Variants of a minibinder against fungal lactoylglutathione lyase

The target is a fungal lactoylglutathione lyase, or possibly one domain of it: MFRIKDPKISLDFYTRILGMELVHESPGGDFTNYFLAFPEEGKENMSKEEKSDRKFQREGILELCHNYGTENDADFKYANGNEEPGRGFGHIAISVDDVEAECKRLDGLGVQFKKRPEEGRMKHIAFVYDPDRYWIEIVPNGGKKGEKGM

The starting binder is: SRHIRLIKALPFYDPDGRLVLQLLLGPDGRPYHANVYNPDNPDEIARYFEVRARLDDGVLYIRVTNDDGEVEDFTIPASESDDARELADILRR

Here is the predicted structure of the unmutated complex.
Amino acid sequence: MFRIKDPKISLDFYTRILGMELVHESPGGDFTNYFLAFPEEGKENMSKEEKSDRKFQREGILELCHNYGTENDADFKYANGNEEPGRGFGHIAISVDDVEAECKRLDGLGVQFKKRPEEGRMKHIAFVYDPDRYWIEIVPNGGKKGEKGM
Amino acid sequence: SRHIRLIKALPFYDPDGRLVLQLLLGPDGRPYHANVYNPDNPDEIARYFEVRARLDDGVLYIRVTNDDGEVEDFTIPASESDDARELADILRR
């Protein structure tokens, strides 16, 4: 689960930019939880109600939590605000068919990179920032580097 | 259609709370790749393409191997964190 400052910004990032779907919202008293997932292969035509009914039966759900009011405070940042890695809440990974093509697409949309695929020792993965500066690792589908279309 | 998936990852930390190991779970729900972090230089990330893990008497033994055949070993009590308990549950299956 990620705590998010502004759901308009985060939902735009995870849906329009990354390609996830919002499959459920769960409002509380002073917060709302958002449940996101990538479309299931072969189930792209499910209704919104069908997707919501499956949210606890499927894997690969990202939960975002918006505490009301954080979007209106320009100085507000969540407590993951040290710039070093160090908490499990700050990391997700996605796998894609072609890391370099995905990174080119994201770069054209203005996504900020922590690590580009050509940098450092790890030539076939990337890290990008979400709007709250959580890390998103981008890795190739498949098992081994360069062996089976990596 | 584009094949894109959210990968679940299990993070593990040193006693100072710094990320040192992250196990990436494959489609079968088992660890298949790992990232090893240098706590003195967190931008220095080593990717390992083979993960072997076992649970013995409440302790997780994790071995990661990179492309050059280099090996790193981690020993983690299964009770140390929710992520350690989750790995232990995966290995019991």
């Amino acid at each position: 689960m990620f705590r998010i400052k502004d759901p308009k910004i985060s939902l735009d990032f995870y849906t329009r930019i990354l390609g996830m779907e919002l499959v459920h919202e769960s409002p509380g008293g002073d917060f709302t939880n958002y449940f996101l997932a990538f479309p299931e292969e072969g189930k792209e035509n499910m209704s919104k109600e069908e997707k919501s009914d499956r949210k606890f039966q499927r894997e690969g759900i990202l939960e975002l939590c918006h505490n009301y009011g954080t979007e209106n405070d320009a100085d507000f940042k969540y407590a993951n605000g040290n710039e070093e890695p160090g908490r499990g809440f700050g990391h997700i990974a996605i796998s894609v068919d072609d890391v370099e093509a995905e990174c080119k697409r994201l770069d054209g949309l203005g996504v900020q990179f922590k690590k580009r695929p050509e940098e450092g020792r790890m030539k076939h993965i990337a890290f990008v920032y979400d709007p709250d500066r959580y890390w998103i690792e981008i890795v190739p589908n498949g098992g081994k580097k360069g062996e089976k279309g990596m | 259609s584009r094949h894109i998936r959210l990968i679940k990852a299990l993070p593990f930390y040193d006693p100072d709370g710094r990320l040192v190991l992250q196990l990436l779970l494959g489609p079968d729900g088992r660890p298949y790749h790992a990232n090893v972090y240098n706590p003195d230089n967190p931008d220095e990330i080593a990717r390992y393409f083979e993960v072997r893990a076992r649970l013995d008497d409440g302790v997780l033994y994790i071995r990661v191997t990179n492309d050059d055949g280099e090996v790193e070993d981690f020993t983690i009590p299964a009770s140390e964190s929710d992520d350690a308990r989750e790995l232990a549950d995966i290995l019991r299956r």

Every structure and outcome here is a computed prediction, and none rests on a binding measurement.

1. What happens when the binder takes I4Q and Y37M together? The variant ties with the start in silico, so the start remains the running best. Gln4, in the binder's N-terminal loop, rests against the target's Phe38 and Val96 just as isoleucine does. On the binder's third strand, Met37 trades tyrosine's glancing contact with target Phe127 and Trp135 for an equally faint one with His91, and the pose shifts.

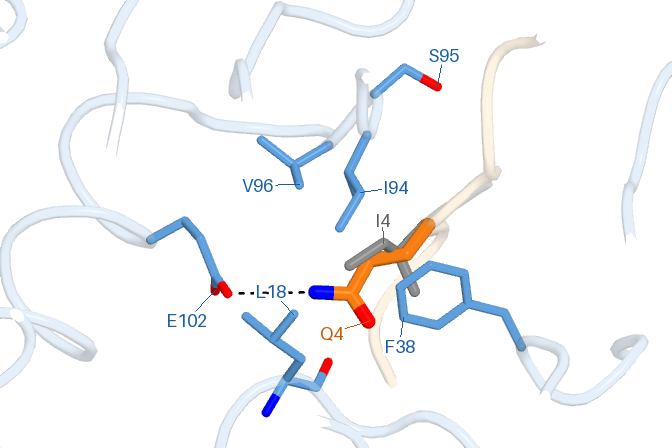
I4Q beside target Phe38 and Val96, with the old side chain gray, the new one orange and the target's residues blue. The close-ups each come from a single predicted structure, whose polar contacts are dashed; the text counts only contacts that most of the models share.

2. How does the binder respond to the loop substitutions G17Q and L19Y? It underperforms the running best by a wide margin, and both are dropped. Beforehand, its Gly17 grazes target Gly86 and Arg87, and its Leu19 has no lasting partner. The variant cannot be placed reliably on the target, so there are no new contacts to show which substitution is responsible.

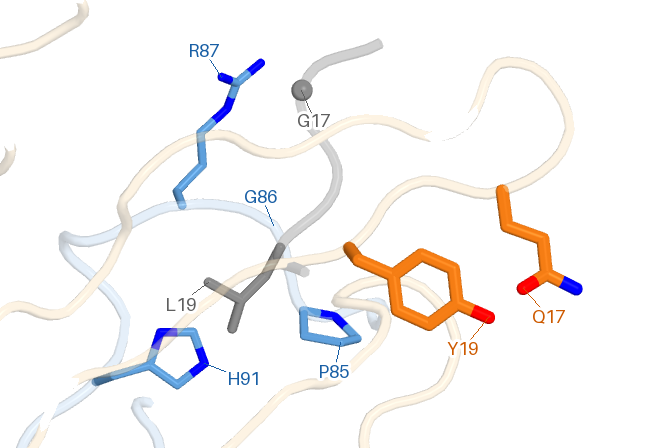
G17Q and L19Y, laid onto the earlier design's pose, near target Gly86, Arg87 and His91.

3. Does I7V, which removes one carbon from the N-terminal loop, make a difference? The computed result is about the same, and Ile7 stays. Either residue forms a backbone hydrogen bond with target Ala93 and lies along Ala93, Ile94 and Ser95, so the smaller branched side chain seems sufficient for this strand.

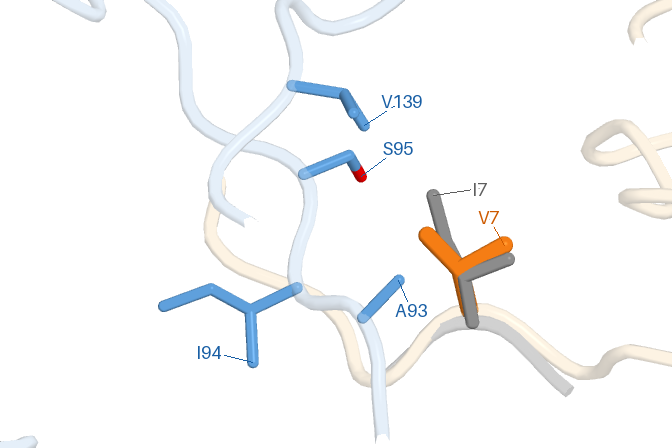
I7V alongside target Ala93, Ile94 and Ser95.

4. What about P27E in a binder loop, with R47Q on the fourth strand? This pair far outperforms the start in silico and becomes the running best. Where Pro27 has no stable contact, Glu27 forms a salt bridge with target Lys144 and a backbone hydrogen bond with Gly142, while the binder's Asp28 pairs its backbone with target Gly143. Gln47 gives up arginine's salt bridge to target Glu137 but stays against Met122 and Ile125. Replacing proline frees a backbone NH and may help the two loops join, although this step does not separate the substitutions.

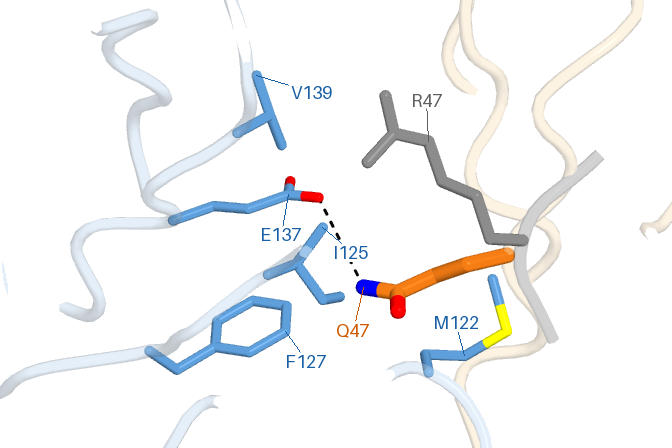
R47Q among target Met122, Ile125, Glu137 and Val139.

5. What does G26Y do, right beside the binder's Glu27? It underperforms and is set aside. Gly26 only brushes target Gly142 and Gly143, and tyrosine does little more at Gly142 and Glu147. The cost appears next door, where binder Glu27 and Asp28 lose their backbone hydrogen bonds to the target.

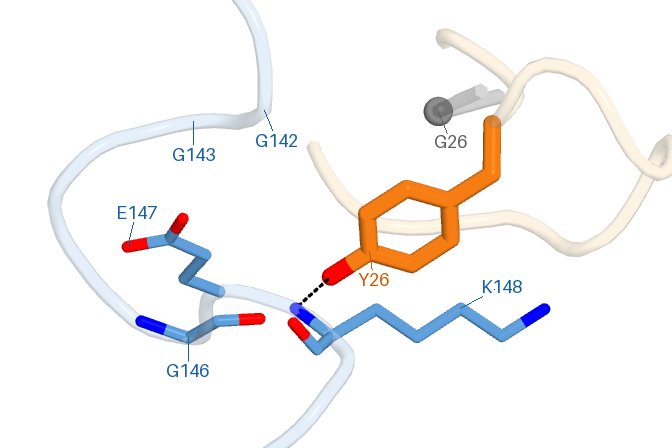
G26Y near target Gly142, Gly143 and Glu147.

6. How does a flexible, charged side chain fare there, with G26K? The running best outperforms this variant in silico, so glycine stays. Lys26 finds no regular partner, and the backbone bond from binder Glu27 to target Gly142 disappears. A new contact between binder Phe49 and target Glu147 apparently does not compensate.

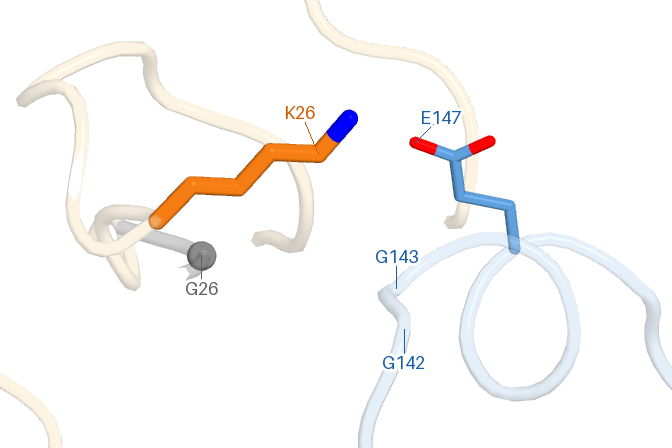
G26K with target Gly142, Gly143 and Glu147.

7. Where does H3R combined with E27H land? It underperforms the running best, and neither substitution is kept. In the N-terminal loop, Arg3 gains a salt bridge to target Asp97 but lacks histidine's hydrogen bond to target Glu41. His27 loses glutamate's hold on target Gly142 and Lys144, and binder Asp28 lets go of target Gly143. That detachment is the likelier cause, though neither substitution is tested alone.

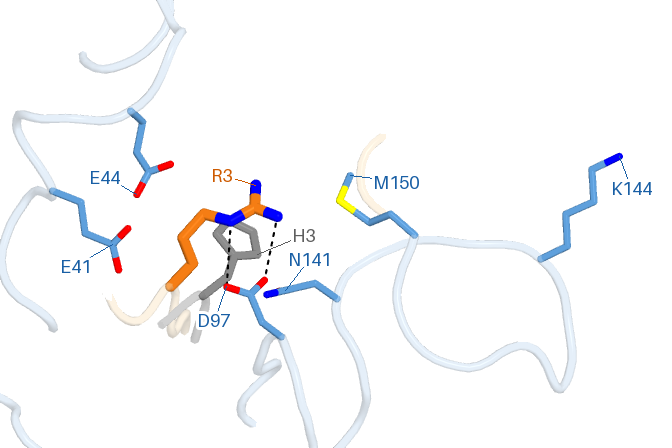
H3R near target Glu41, Asp97 and Asn141.

8. What follows from shortening two loop side chains with R2G and N41A? The prediction hardly moves, and the running best stands. Binder Arg2 forms a salt bridge with target Glu102 but also sits near the positive Arg105, so glycine may remove an attraction and a repulsion together. Ala41 gives up only asparagine's marginal contact with target Arg87.

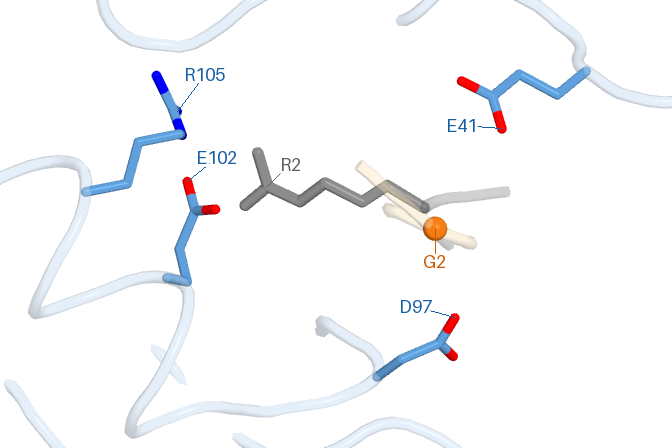
R2G with target Asp97, Glu102 and Arg105.

9. And if two binder loops gain aromatic rings, through L6F and D68Y? In silico the variant underperforms, and it is discarded. Leu6 nestles among target Phe38, Gly60, Ile61, Leu62 and Ile92; phenylalanine loses Ile61 while reaching Met20 and Ile94. Tyr68 replaces a salt bridge to target Arg121 with packing and a hydrogen bond to that residue's backbone. A poorer fit in the hydrophobic pocket, the lost charge pair, or both could be responsible.

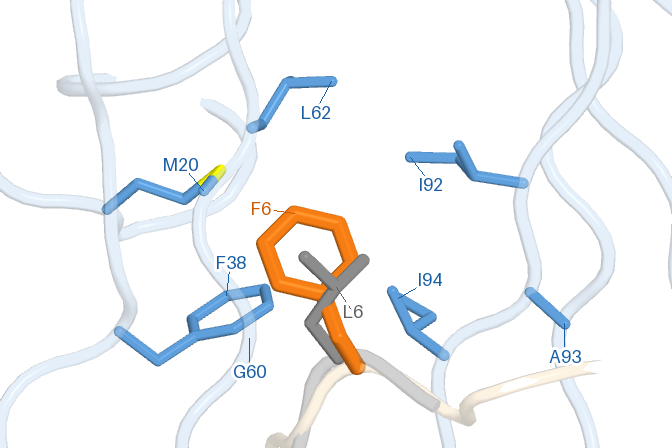
L6F among target Met20, Phe38, Leu62, Ile92 and Ile94.

10. What does the binder make of G26H? This variant underperforms, leaving the running best unchanged. His26 makes no sustained contact, and binder Glu27 and Asp28 lose their backbone bonds to target Gly142 and Gly143. Tyrosine, lysine and histidine all disturb this pairing, which suggests that the loop needs glycine's small size or backbone freedom.

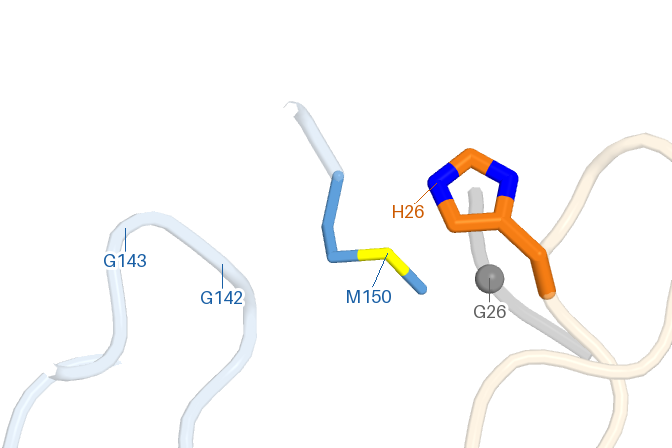
G26H near target Gly142, Gly143 and Met150.

11. What happens when I7V returns, this time with H33L? The pair outperforms the running best in silico, and both substitutions are carried forward. Val7 keeps isoleucine's contacts. On the binder's third strand, Leu33 exchanges histidine's hydrogen bond to target Glu137 for nonpolar contact with Val139. Since I7V alone is neutral in step 3, albeit in an earlier background, the gain probably comes from leucine covering that hydrophobic side chain.

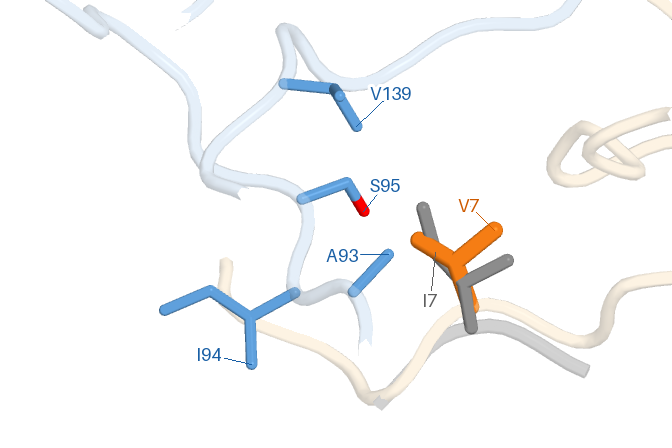
I7V with target Ala93, Ile94, Ser95 and Val139.

12. How do the neighbouring substitutions H3K and I4Y compare? They finish level with the running best and are not adopted. Lys3 turns a hydrogen bond with target Glu41 into a salt bridge, but it approaches the target's positive Lys144 and loses the backbone bond to Asn141. Tyr4 remains against target Phe38 and Val96 and adds a hydrogen bond to Glu102. The gains and losses plausibly cancel.

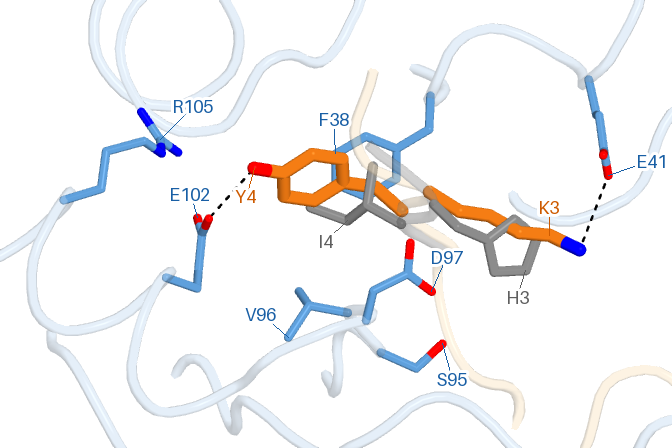
H3K and I4Y near target Phe38, Glu41, Val96 and Glu102.

13. What is the effect of A9I on the binder's first strand? The variant outperforms the running best in silico and takes its place. Ala9 has no consistent contact, whereas Ile9 reaches target Ile92 and Ala93. The larger nonpolar side chain probably extends the packing along the target strand that binder Leu6 and Val7 already cover. The gain comes despite a lost salt bridge between binder Asp43 and target Lys114.

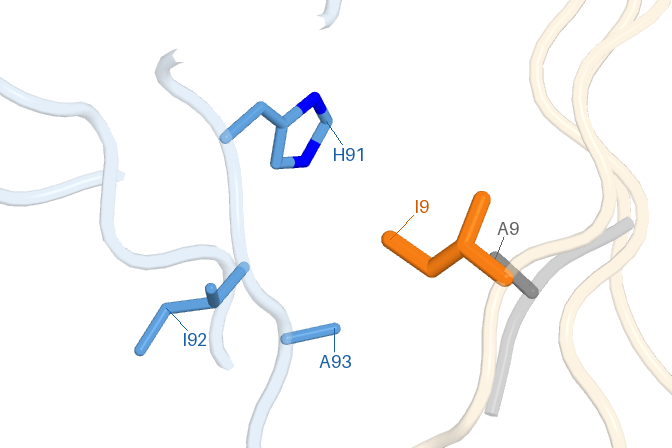
A9I beside target His91, Ile92 and Ala93.

14. Does moving a side chain's branch point, with L33I, matter? Neither version clearly outperforms the other, so Leu33 stays. Isoleucine keeps the contact with target Val139 and adds Pro140, which suggests that either aliphatic shape covers this patch adequately.

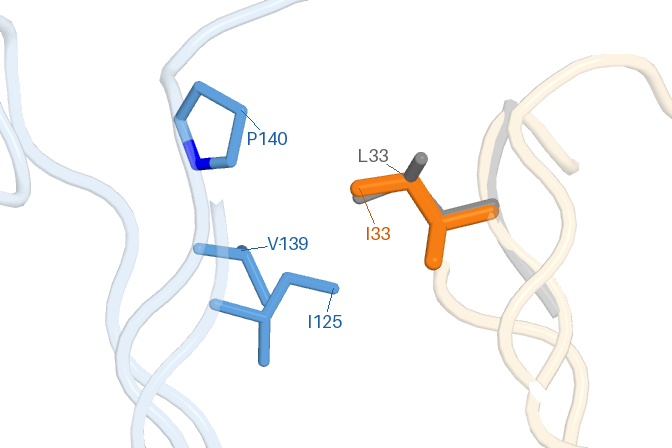
L33I near target Ile125, Val139 and Pro140.

15. What comes of I4V together with A46W? The outcome is a draw in silico, and the running best is retained. Val4 still lies against target Phe38 and Val96 and also meets Ile94. Position 46, on the binder's fourth strand, has no settled contact with the target as either alanine or tryptophan, which may be why the added bulk goes unnoticed.

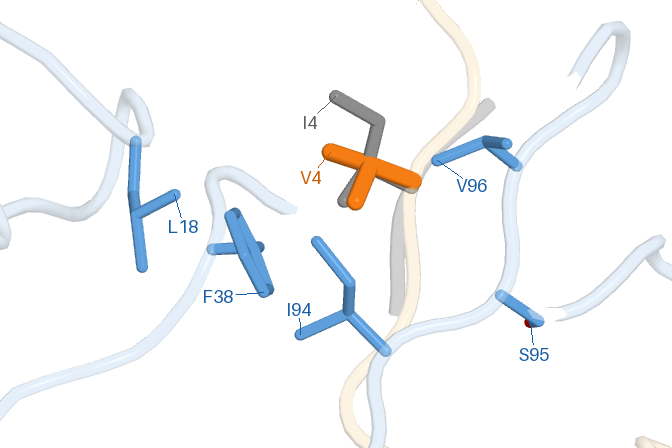
I4V among target Phe38, Ile94 and Val96.

The best design overall comes from step 13 and carries I7V, A9I, P27E, H33L and R47Q. It far outperforms the start in silico, and its interface is predicted with confidence.

Its sequence is: SRHIRLVKILPFYDPDGRLVLQLLLGEDGRPYLANVYNPDNPDEIAQYFEVRARLDDGVLYIRVTNDDGEVEDFTIPASESDDARELADILRR

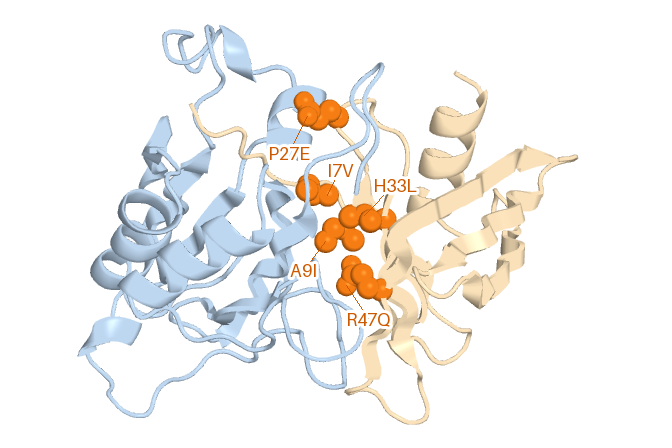
The whole final complex, with the target pale blue, the binder pale orange and the side chains that differ from the start as orange spheres.

What, then, does this target want from a binder? The predictions favor an N-terminal segment that pairs its backbone with target Ala93 and Ser95 and covers the surrounding surface with aliphatic side chains: leucine at binder position 6, valine or isoleucine at 7, and isoleucine at 9. Position 4 is more forgiving, with glutamine, tyrosine and valine each appearing in a variant that ties. At binder position 33, leucine or isoleucine suits target Val139.

The predictions also favor a binder loop of Gly26, Glu27 and Asp28, which bonds to the backbone of target Gly142 and Gly143 and offers a negative charge to Lys144. In the best design, binder Asn35 and Gln47 supply hydrogen bonds to target Glu137, while binder Asp68 and Glu70 pair with target Arg121.

The clearest thing to avoid is a large side chain at binder position 26. The pairs H3R with E27H, L6F with D68Y, and above all G17Q with L19Y are also disfavored in silico, though the blame within each pair remains unresolved.